Design review of a minibinder against a probable nicotinate-nucleotide adenylyltransferase from the Microgenomates group

Target sequence: MNITVFGGAFDPPHLGHLAVTRALLEQKLADEVWLLPVKIHAFEKNLSNEQHRLAMLELIHSPQTRIEVAELEQTGVNYTYKTLVALAAKHPEQTFSFVVGSDNLKQFHRWDEYEALIARFPFFIYPRAGYPLEPLYQNMRVIPHVQPVQVSSTQVRERVAAGTSISDLVHPLVERYIQDHTLYVGTAYIDKSSQRSR

Starting binder, 87 residues: NKKKKEEEIKRIKRRVKYIMIAILSPSGGSLEAYSKLADIFKNNYLPEKLIRKLIRTLRKKAKKVKNPKLRKGLYRLVKILKKKRAQ

Predicted complex (target, then binder):
Amino acid sequence: MNITVFGGAFDPPHLGHLAVTRALLEQKLADEVWLLPVKIHAFEKNLSNEQHRLAMLELIHSPQTRIEVAELEQTGVNYTYKTLVALAAKHPEQTFSFVVGSDNLKQFHRWDEYEALIARFPFFIYPRAGYPLEPLYQNMRVIPHVQPVQVSSTQVRERVAAGTSISDLVHPLVERYIQDHTLYVGTAYIDKSSQRSR
Amino acid sequence: NKKKKEEEIKRIKRRVKYIMIAILSPSGGSLEAYSKLADIFKNNYLPEKLIRKLIRTLRKKAKKVKNPKLRKGLYRLVKILKKKRAQ
Repeated sequence: MNITVFGGAFDPPHLGHLAVTRALLEQKLADEVWLLPVKIHAFEKNLSNEQHRLAMLELIHSPQTRIEVAELEQTGVNYTYKTLVALAAKHPEQTFSFVVGSDNLKQFHRWDEYEALIARFPFFIYPRAGYPLEPLYQNMRVIPHVQPVQVSSTQVRERVAAGTSISDLVHPLVERYIQDHTLYVGTAYIDKSSQRSR
Repeated sequence: NKKKKEEEIKRIKRRVKYIMIAILSPSGGSLEAYSKLADIFKNNYLPEKLIRKLIRTLRKKAKKVKNPKLRKGLYRLVKILKKKRAQ
């Protein structure tokens, strides 16, 4: 099968994540999408941030998605190349690609082993509002027919902290989960989604 | 085969764990979360120790939930687990 790996903090998951996942599956660019939460070193009173992110992902994934915890189980820093090599070795019958937003393109050359990474693994690029679709390396491909993603996890967290509605930004199950567990009510969370060590 | 089965059981345990976190919230979660969990229970092997723990935990939660539709849903999850135990 062709598997596209979607790395992110998912803190929380939002409708942009779902739209990108849907586009990959509906256009048959991927047979499955594996949601790959990154390690975040934040602490919470009762449940860890990791447990909340995994719970929210479990509420919204579908039969054609999988939650891959490989980066949460790694020791040390998460590097995309190392993770994809390990996944390919563990699943020799599968082919792997990776998806990132256009906000990653300007600094892609700073990613660990970026030349080997892009040489071996195809990349799908989704448009993110305010970030040009350049530079595009060989083996990178823009996902057709995706509206530029406007929403971010930071925007969701900021709205919760401000007491404004998030219903237009997240899945209803995620919204209920955030309310039920009183997540993000302070300004405590710093956006760690870019901590994937490139 | 034996390694693949063990890995699948570990993955199913993780899915159950994280959906249970949503269900055990003060509100009791949602009927959609219960439906996801019911599908997992029906379609997958679960170790006997886990089934016993889940029955106990779900009954305890059902006694605390005030919404009658959610309480009924929790008892339905218990019934599914009891049927699975009898196999």

The binder's first helix lay across target L54, A55, E58, L59 and Y177, with H61, R66 and V69 toward one end. The following loop reached target D180, and the second helix met target L59 and L173. All structures and outcomes here were computed, and no binding was measured.

Mutant 1. The swap was E to V at position 7, in the first helix, where the glutamate grazed target K90. As a result, predicted affinity decreased, and the starting design stayed. Valine made no lasting contact, and the change probably cost a weak attraction to the lysine.

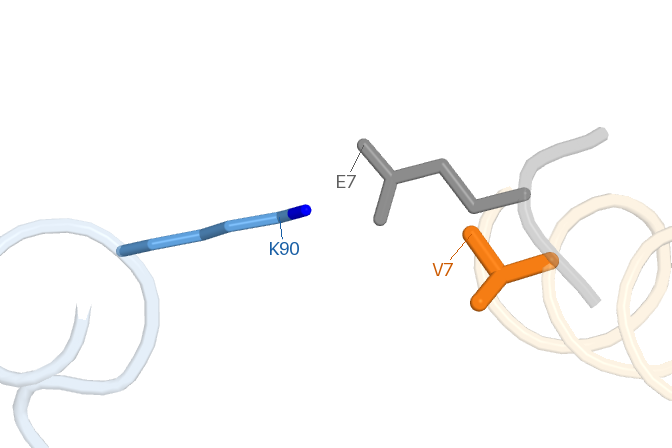
E to V at position 7 near target K90, with the old side chain gray, the new one orange and target residues blue. Throughout, dashed lines are the polar contacts of just the one model drawn; the discussion ignores those that don't recur across predictions.

Mutant 2. The swaps were R to A at position 11, R to T at position 14 and K to Q at position 36. R11 sat near the like-charged target R66, R14 rested on target V69, and K36, in the second helix, lay against target L59 and hydrogen-bonded to its backbone. Grafting these onto the starting design greatly loosened its predicted grip, and they were dropped. No reliable pose emerged, so no single swap could be blamed.

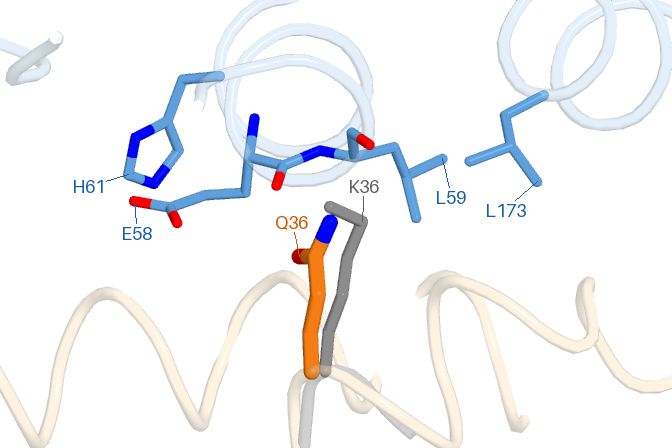
K to Q at position 36, overlaid on the earlier pose, with target E58, L59, H61 and L173.

Mutant 3. Next came A to P at position 22, late in the first helix, where alanine touched target L59 and Y177. This improved predicted binding and became the best design so far. Proline kept those partners, while binder I19 gained target E58 and L59, and the backbone of binder G29 bonded to target R176. Binder Y18 and S25 lost some packing. Proline often disrupts helices, but here its compact ring may have filled the hydrophobic patch and reseated the neighboring loop.

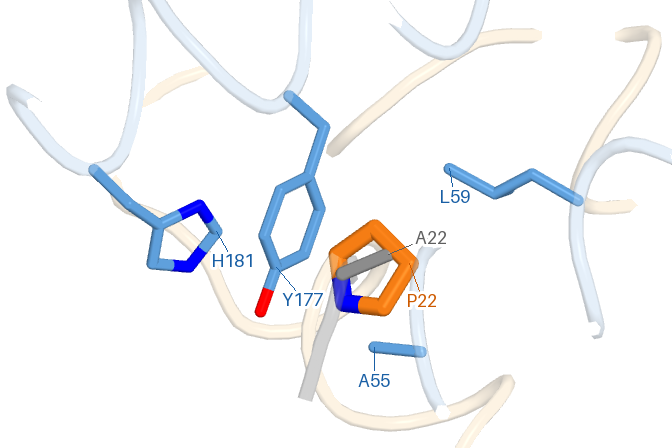
A to P at position 22, with target A55, L59, Y177 and H181.

Mutant 4. The swap was R to Y at position 11, where arginine faced target R66. Applied to the best design so far, it strongly favored modelled binding and was kept. Tyrosine packed on R66 and hydrogen-bonded to target H61 and the I67 backbone. Binder E8 gained a salt bridge to R66 and binder R14 a bond to the I67 backbone, though binder K10 lost target E73. Replacing repulsion with packing and hydrogen bonding likely explained the gain.

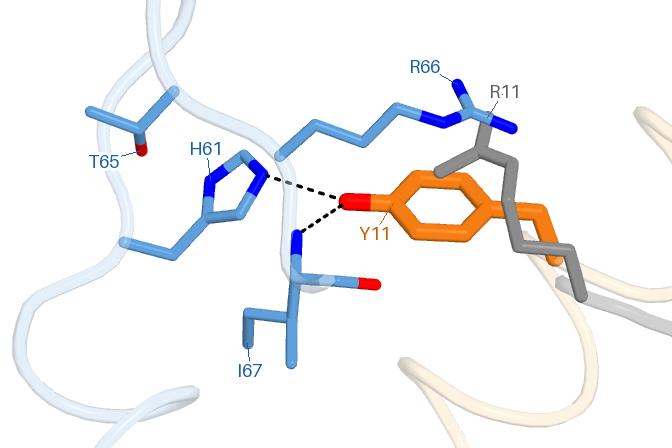
R to Y at position 11, with target H61, T65, R66 and I67.

Mutant 5. The swap was R to H at position 15, whose arginine lay against target E58 and H61, salt-bridging the former and hydrogen-bonding to the latter. The binder ended up much weaker in the prediction, and R15 stayed. Histidine still touched both and hydrogen-bonded to E58, but, shorter and mostly neutral, it formed no salt bridge. Binder Y11 and R14 also lost hydrogen bonds.

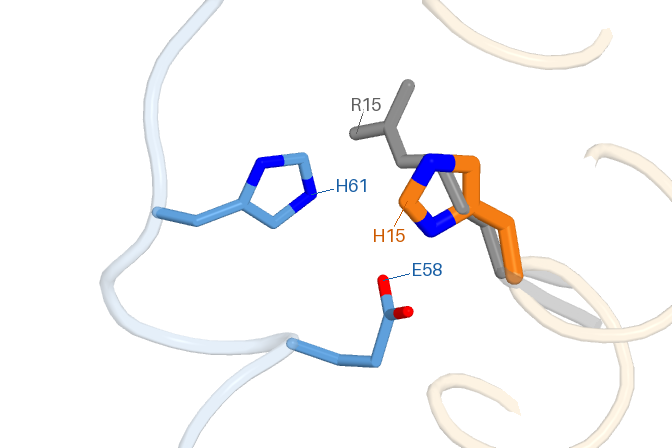
R to H at position 15, with target E58 and H61.

Mutant 6. This combined E to Q at position 7, P to Y at position 22 and G to N at position 29. E7 by now salt-bridged target K90, P22 sat on target L59 and Y177, and the G29 backbone bonded to target R176. Computationally, the mutant looked like a big step backward and was discarded. The salt bridge and backbone bond disappeared. Y22 additionally reached target L173, but binder I19 and I21 lost packing, perhaps displaced by the larger ring.

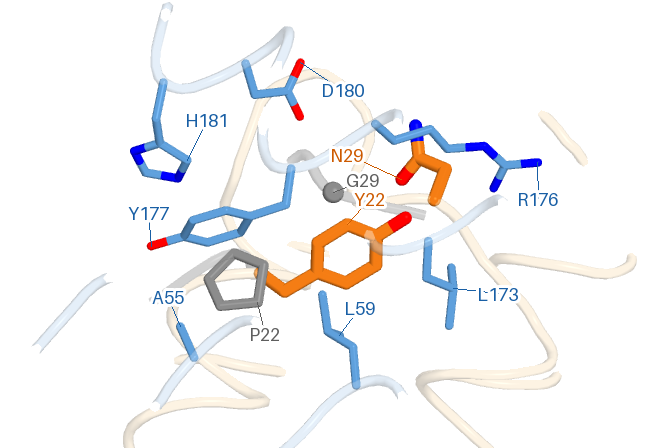
P to Y at position 22 and G to N at position 29, with target residues including L59, R176 and Y177.

Mutant 7. The swaps were R to K at position 14, R to H at position 15 and A to L at position 33. R14 engaged target I67 and V69, R15 held target E58 and H61, and A33 brushed target L59 and L173. As a result, predicted affinity fell sharply, and none was kept. The pose was uncertain. H15 had been costly alone and may have accounted for much of this.

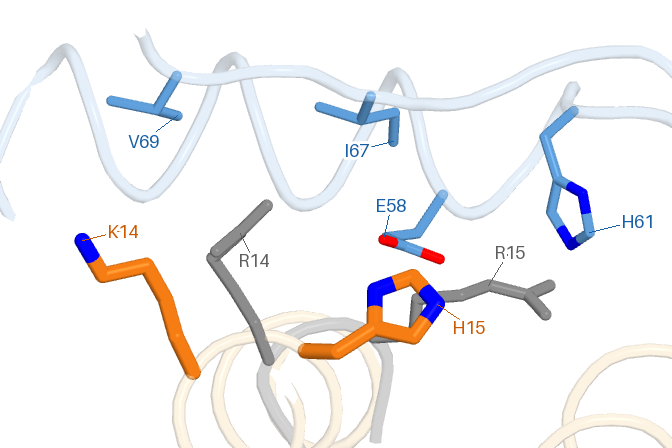
R to H at position 15 and R to K at position 14, with target E58, H61, I67 and V69.

Mutant 8. The swaps were S to A at position 25, L to V at position 46 and L to A at position 81. S25, in the loop, only skimmed target D180 and H181, and neither leucine contacted the target steadily. Grafting these on improved the predicted grip, making this the best design so far. A25 packed on D180, V46 and A81 remained outside the interface, and binder Y11 lost its bond to target H61. Alanine's fit was a plausible cause, but was never tested alone.

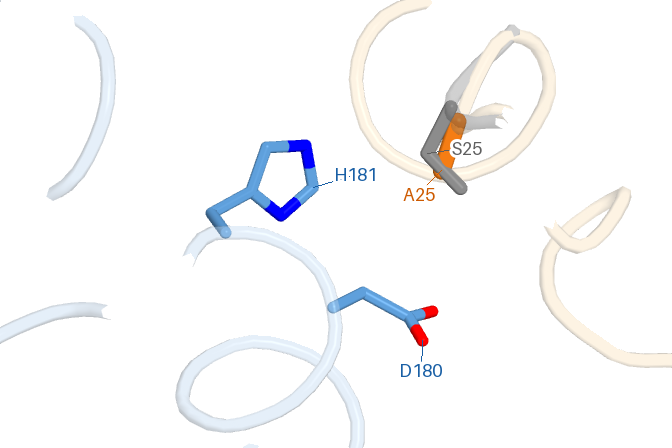
S to A at position 25, with target D180 and H181.

Mutant 9. Next came Y to R at position 11, L to F at position 24 and A to S at position 25. Y11 engaged target R66 and I67, L24 had no steady partner, and A25 rested on target D180. The combination greatly worsened predicted binding and was dropped. No dependable pose was found, though renewed repulsion from R66 may have contributed.

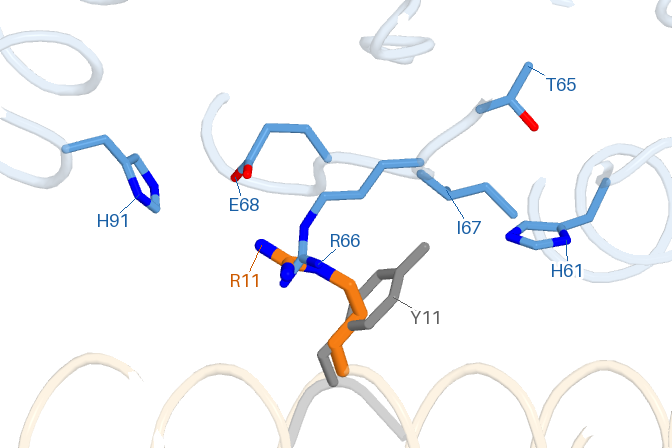
Y to R at position 11, overlaid on the earlier pose, with target residues including H61, R66 and I67.

Mutant 10. The swaps were E to P at position 8, P to E at position 22 and K to N at position 36. E8 paired with target R66, P22 touched target L59 and Y177, and K36 bonded to the target backbone at L59 and H61. Together they strongly disfavored modelled binding and were set aside. Without a trustworthy pose, a proline early in the helix, a charge on the hydrophobic patch and a shortened side chain all remained suspects.

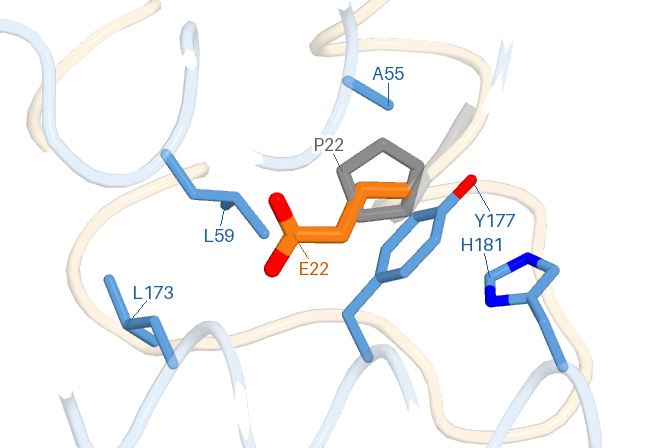
P to E at position 22, overlaid on the earlier pose, with target residues including L59 and Y177.

Mutant 11. The swap was K to E at position 36, where lysine lay on target L59 and bonded to the L59 and H61 backbone. The binder came out far weaker in the prediction, so K36 stayed. Glutamate hydrogen-bonded to H61 but lost L59 and sat near the like-charged target E58. This spot apparently preferred a positive hydrogen-bond donor.

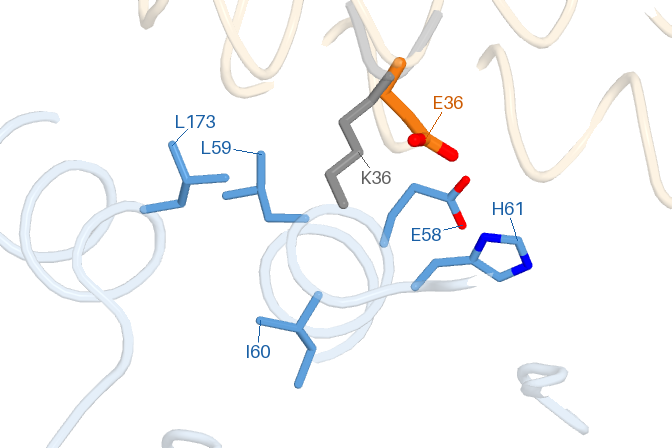
K to E at position 36, with target residues including E58, L59 and H61.

Mutant 12. The swap was R to K at position 15, the residue holding target E58 and H61. In the model it looked like a large setback and was not kept. Lysine preserved the salt bridge and hydrogen bond but no longer packed on H61, and binder E8 and Y11 lost their bonds to target R66 and I67. Charge alone seemed insufficient, and arginine's broad, flat tip probably mattered too.

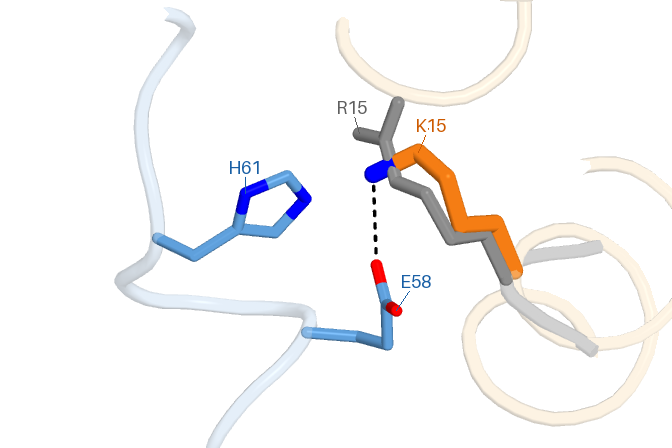
R to K at position 15, with target E58 and H61.

Mutant 13. The swap was P to G at position 22, where proline nestled against target L59 and Y177. As a result, computed affinity dropped steeply, and P22 stayed. Glycine only grazed target Y177 and H181, and binder I19 lost L59. Removing the side chain likely left a gap and made the helix more flexible.

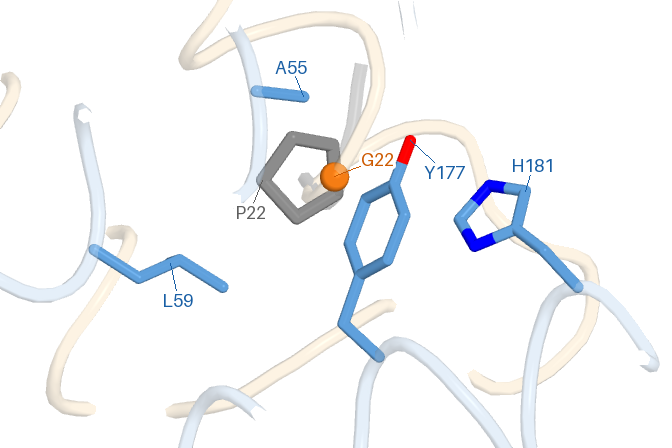
P to G at position 22, with target A55, L59, Y177 and H181.

Mutant 14. The swap was A to E at position 25, where alanine rested on target D180. Grafting it on loosened the predicted grip, and A25 stayed. Glutamate hydrogen-bonded to target H181 but brought negative charge beside D180, which lost its bond to binder S27. Repulsion probably outweighed the new contact.

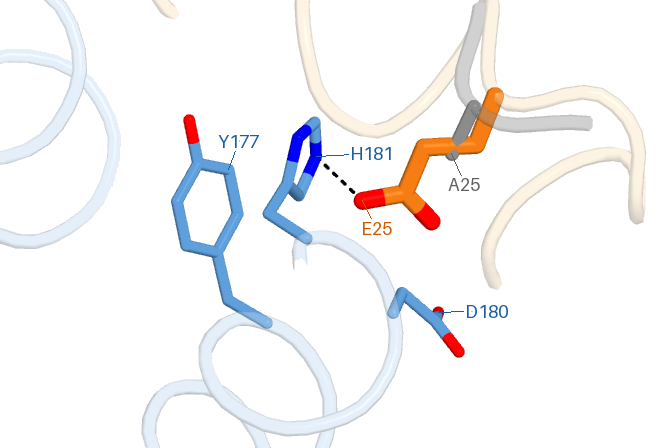
A to E at position 25, with target Y177, D180 and H181.

Mutant 15. Next came Y to F at position 11, where tyrosine packed on target R66 and bonded to the target I67 backbone. Predicted binding became much worse, and the swap was dropped. Phenylalanine kept the packing but lacked the hydroxyl for that bond, and binder E8 lost its salt bridge to R66. The ring alone was apparently not enough.

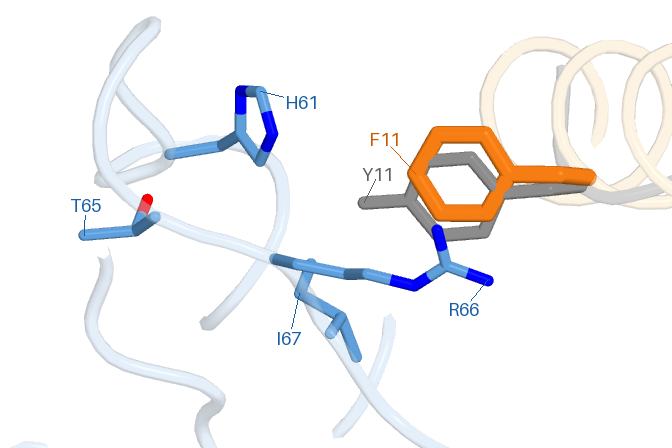
Y to F at position 11, with target H61, T65, R66 and I67.

Mutant 16. The swaps were I to R at position 19, K to Y at position 36 and I to H at position 40. I19 touched target E58 and L59, K36 bonded to the target backbone at L59 and H61, and I40 brushed E58. They heavily disfavored modelled binding and were discarded. R19 salt-bridged E58, Y36 packed on target L59 and L173, and H40 had no steady partner. These gains probably could not offset losing the backbone bonds and the packing of binder positions 19 and 22 on L59.

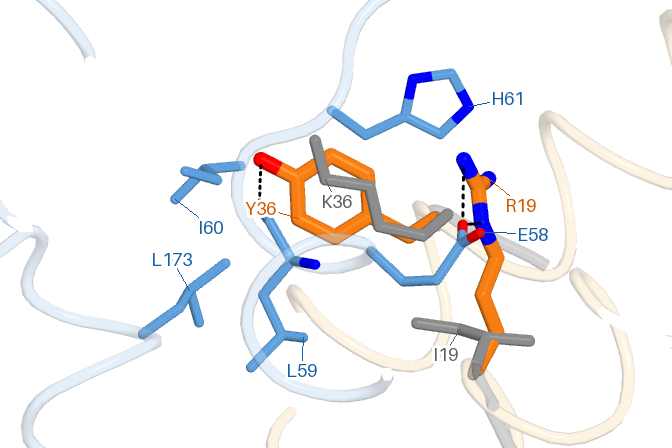
K to Y at position 36 and I to R at position 19, with target residues including E58, L59 and L173.

Mutant 17. The swaps were Y to E at position 11, V to L at position 16 and P to F at position 22. Y11 engaged target R66 and I67, V16 had no steady target contact, and P22 sat on target L59 and Y177. The binder ended up far weaker by prediction, and none was kept. The pose was unresolved, but losing both Y11 and P22 was a likely cause.

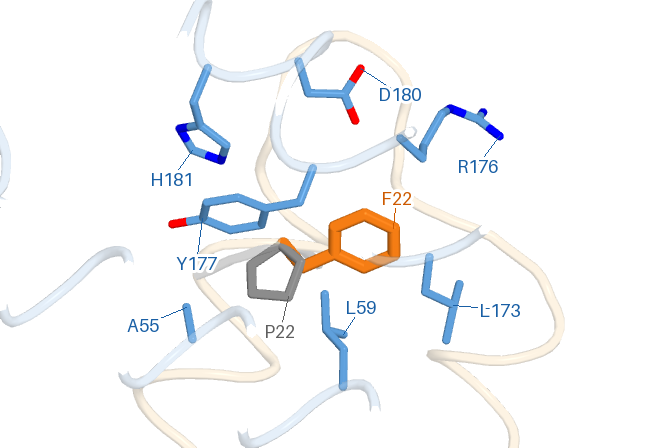
P to F at position 22, with target residues including L59, L173 and Y177.

Mutant 18. The swap was Y to R at position 11 alone, replacing the tyrosine against target R66 and I67. It looked like a step backward in the prediction, and Y11 stayed. Arginine again faced R66, probably repelling it, and binder E8, R14 and R15 each lost contacts. The contacts did not explain why this cost less than phenylalanine.

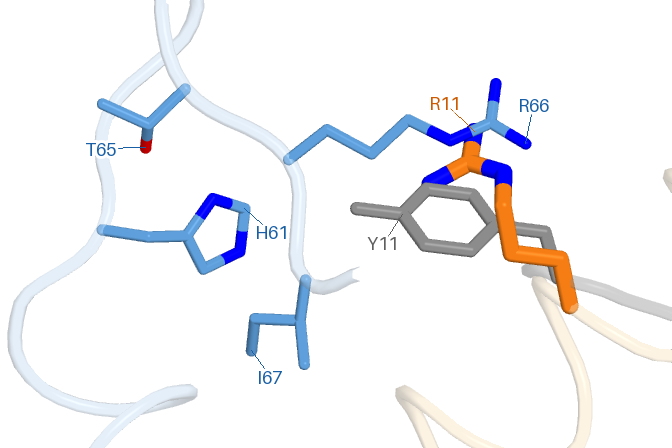
Y to R at position 11, with target H61, T65, R66 and I67.

The best design overall was mutant 8, carrying Y11, P22, A25, V46 and A81. It was predicted to bind far better than the start, with a confidently modelled interface.

Final sequence: NKKKKEEEIKYIKRRVKYIMIPILAPSGGSLEAYSKLADIFKNNYVPEKLIRKLIRTLRKKAKKVKNPKLRKGLYRLVKIAKKKRAQ

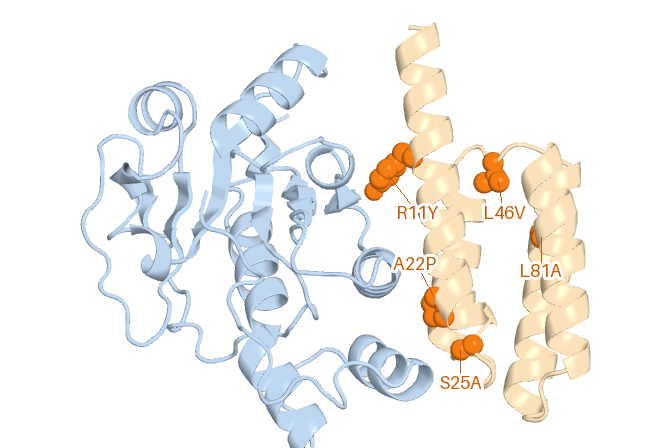
The final complex, with the target pale blue, the binder pale orange and side chains changed from the start as orange spheres.

For this target, the predictions favored tyrosine at binder position 11, packing on target R66 and bonding to the I67 backbone, and arginine at 15 against target E58 and H61. They favored compact proline at 22 on target L59 and Y177, and lysine at 36 beside the target L59 and H61 backbone. Glutamate suited position 7 near target K90, and alanine probably suited 25. Binder Y18, I19 and I21 supplied further packing, and E8 and R14 polar contacts, though none was tested alone. The predictions argued against like charges near target R66, E58 or D180, glycine at 22 (and possibly bulky rings there), and even the conservative substitutes phenylalanine at 11 and lysine at 15.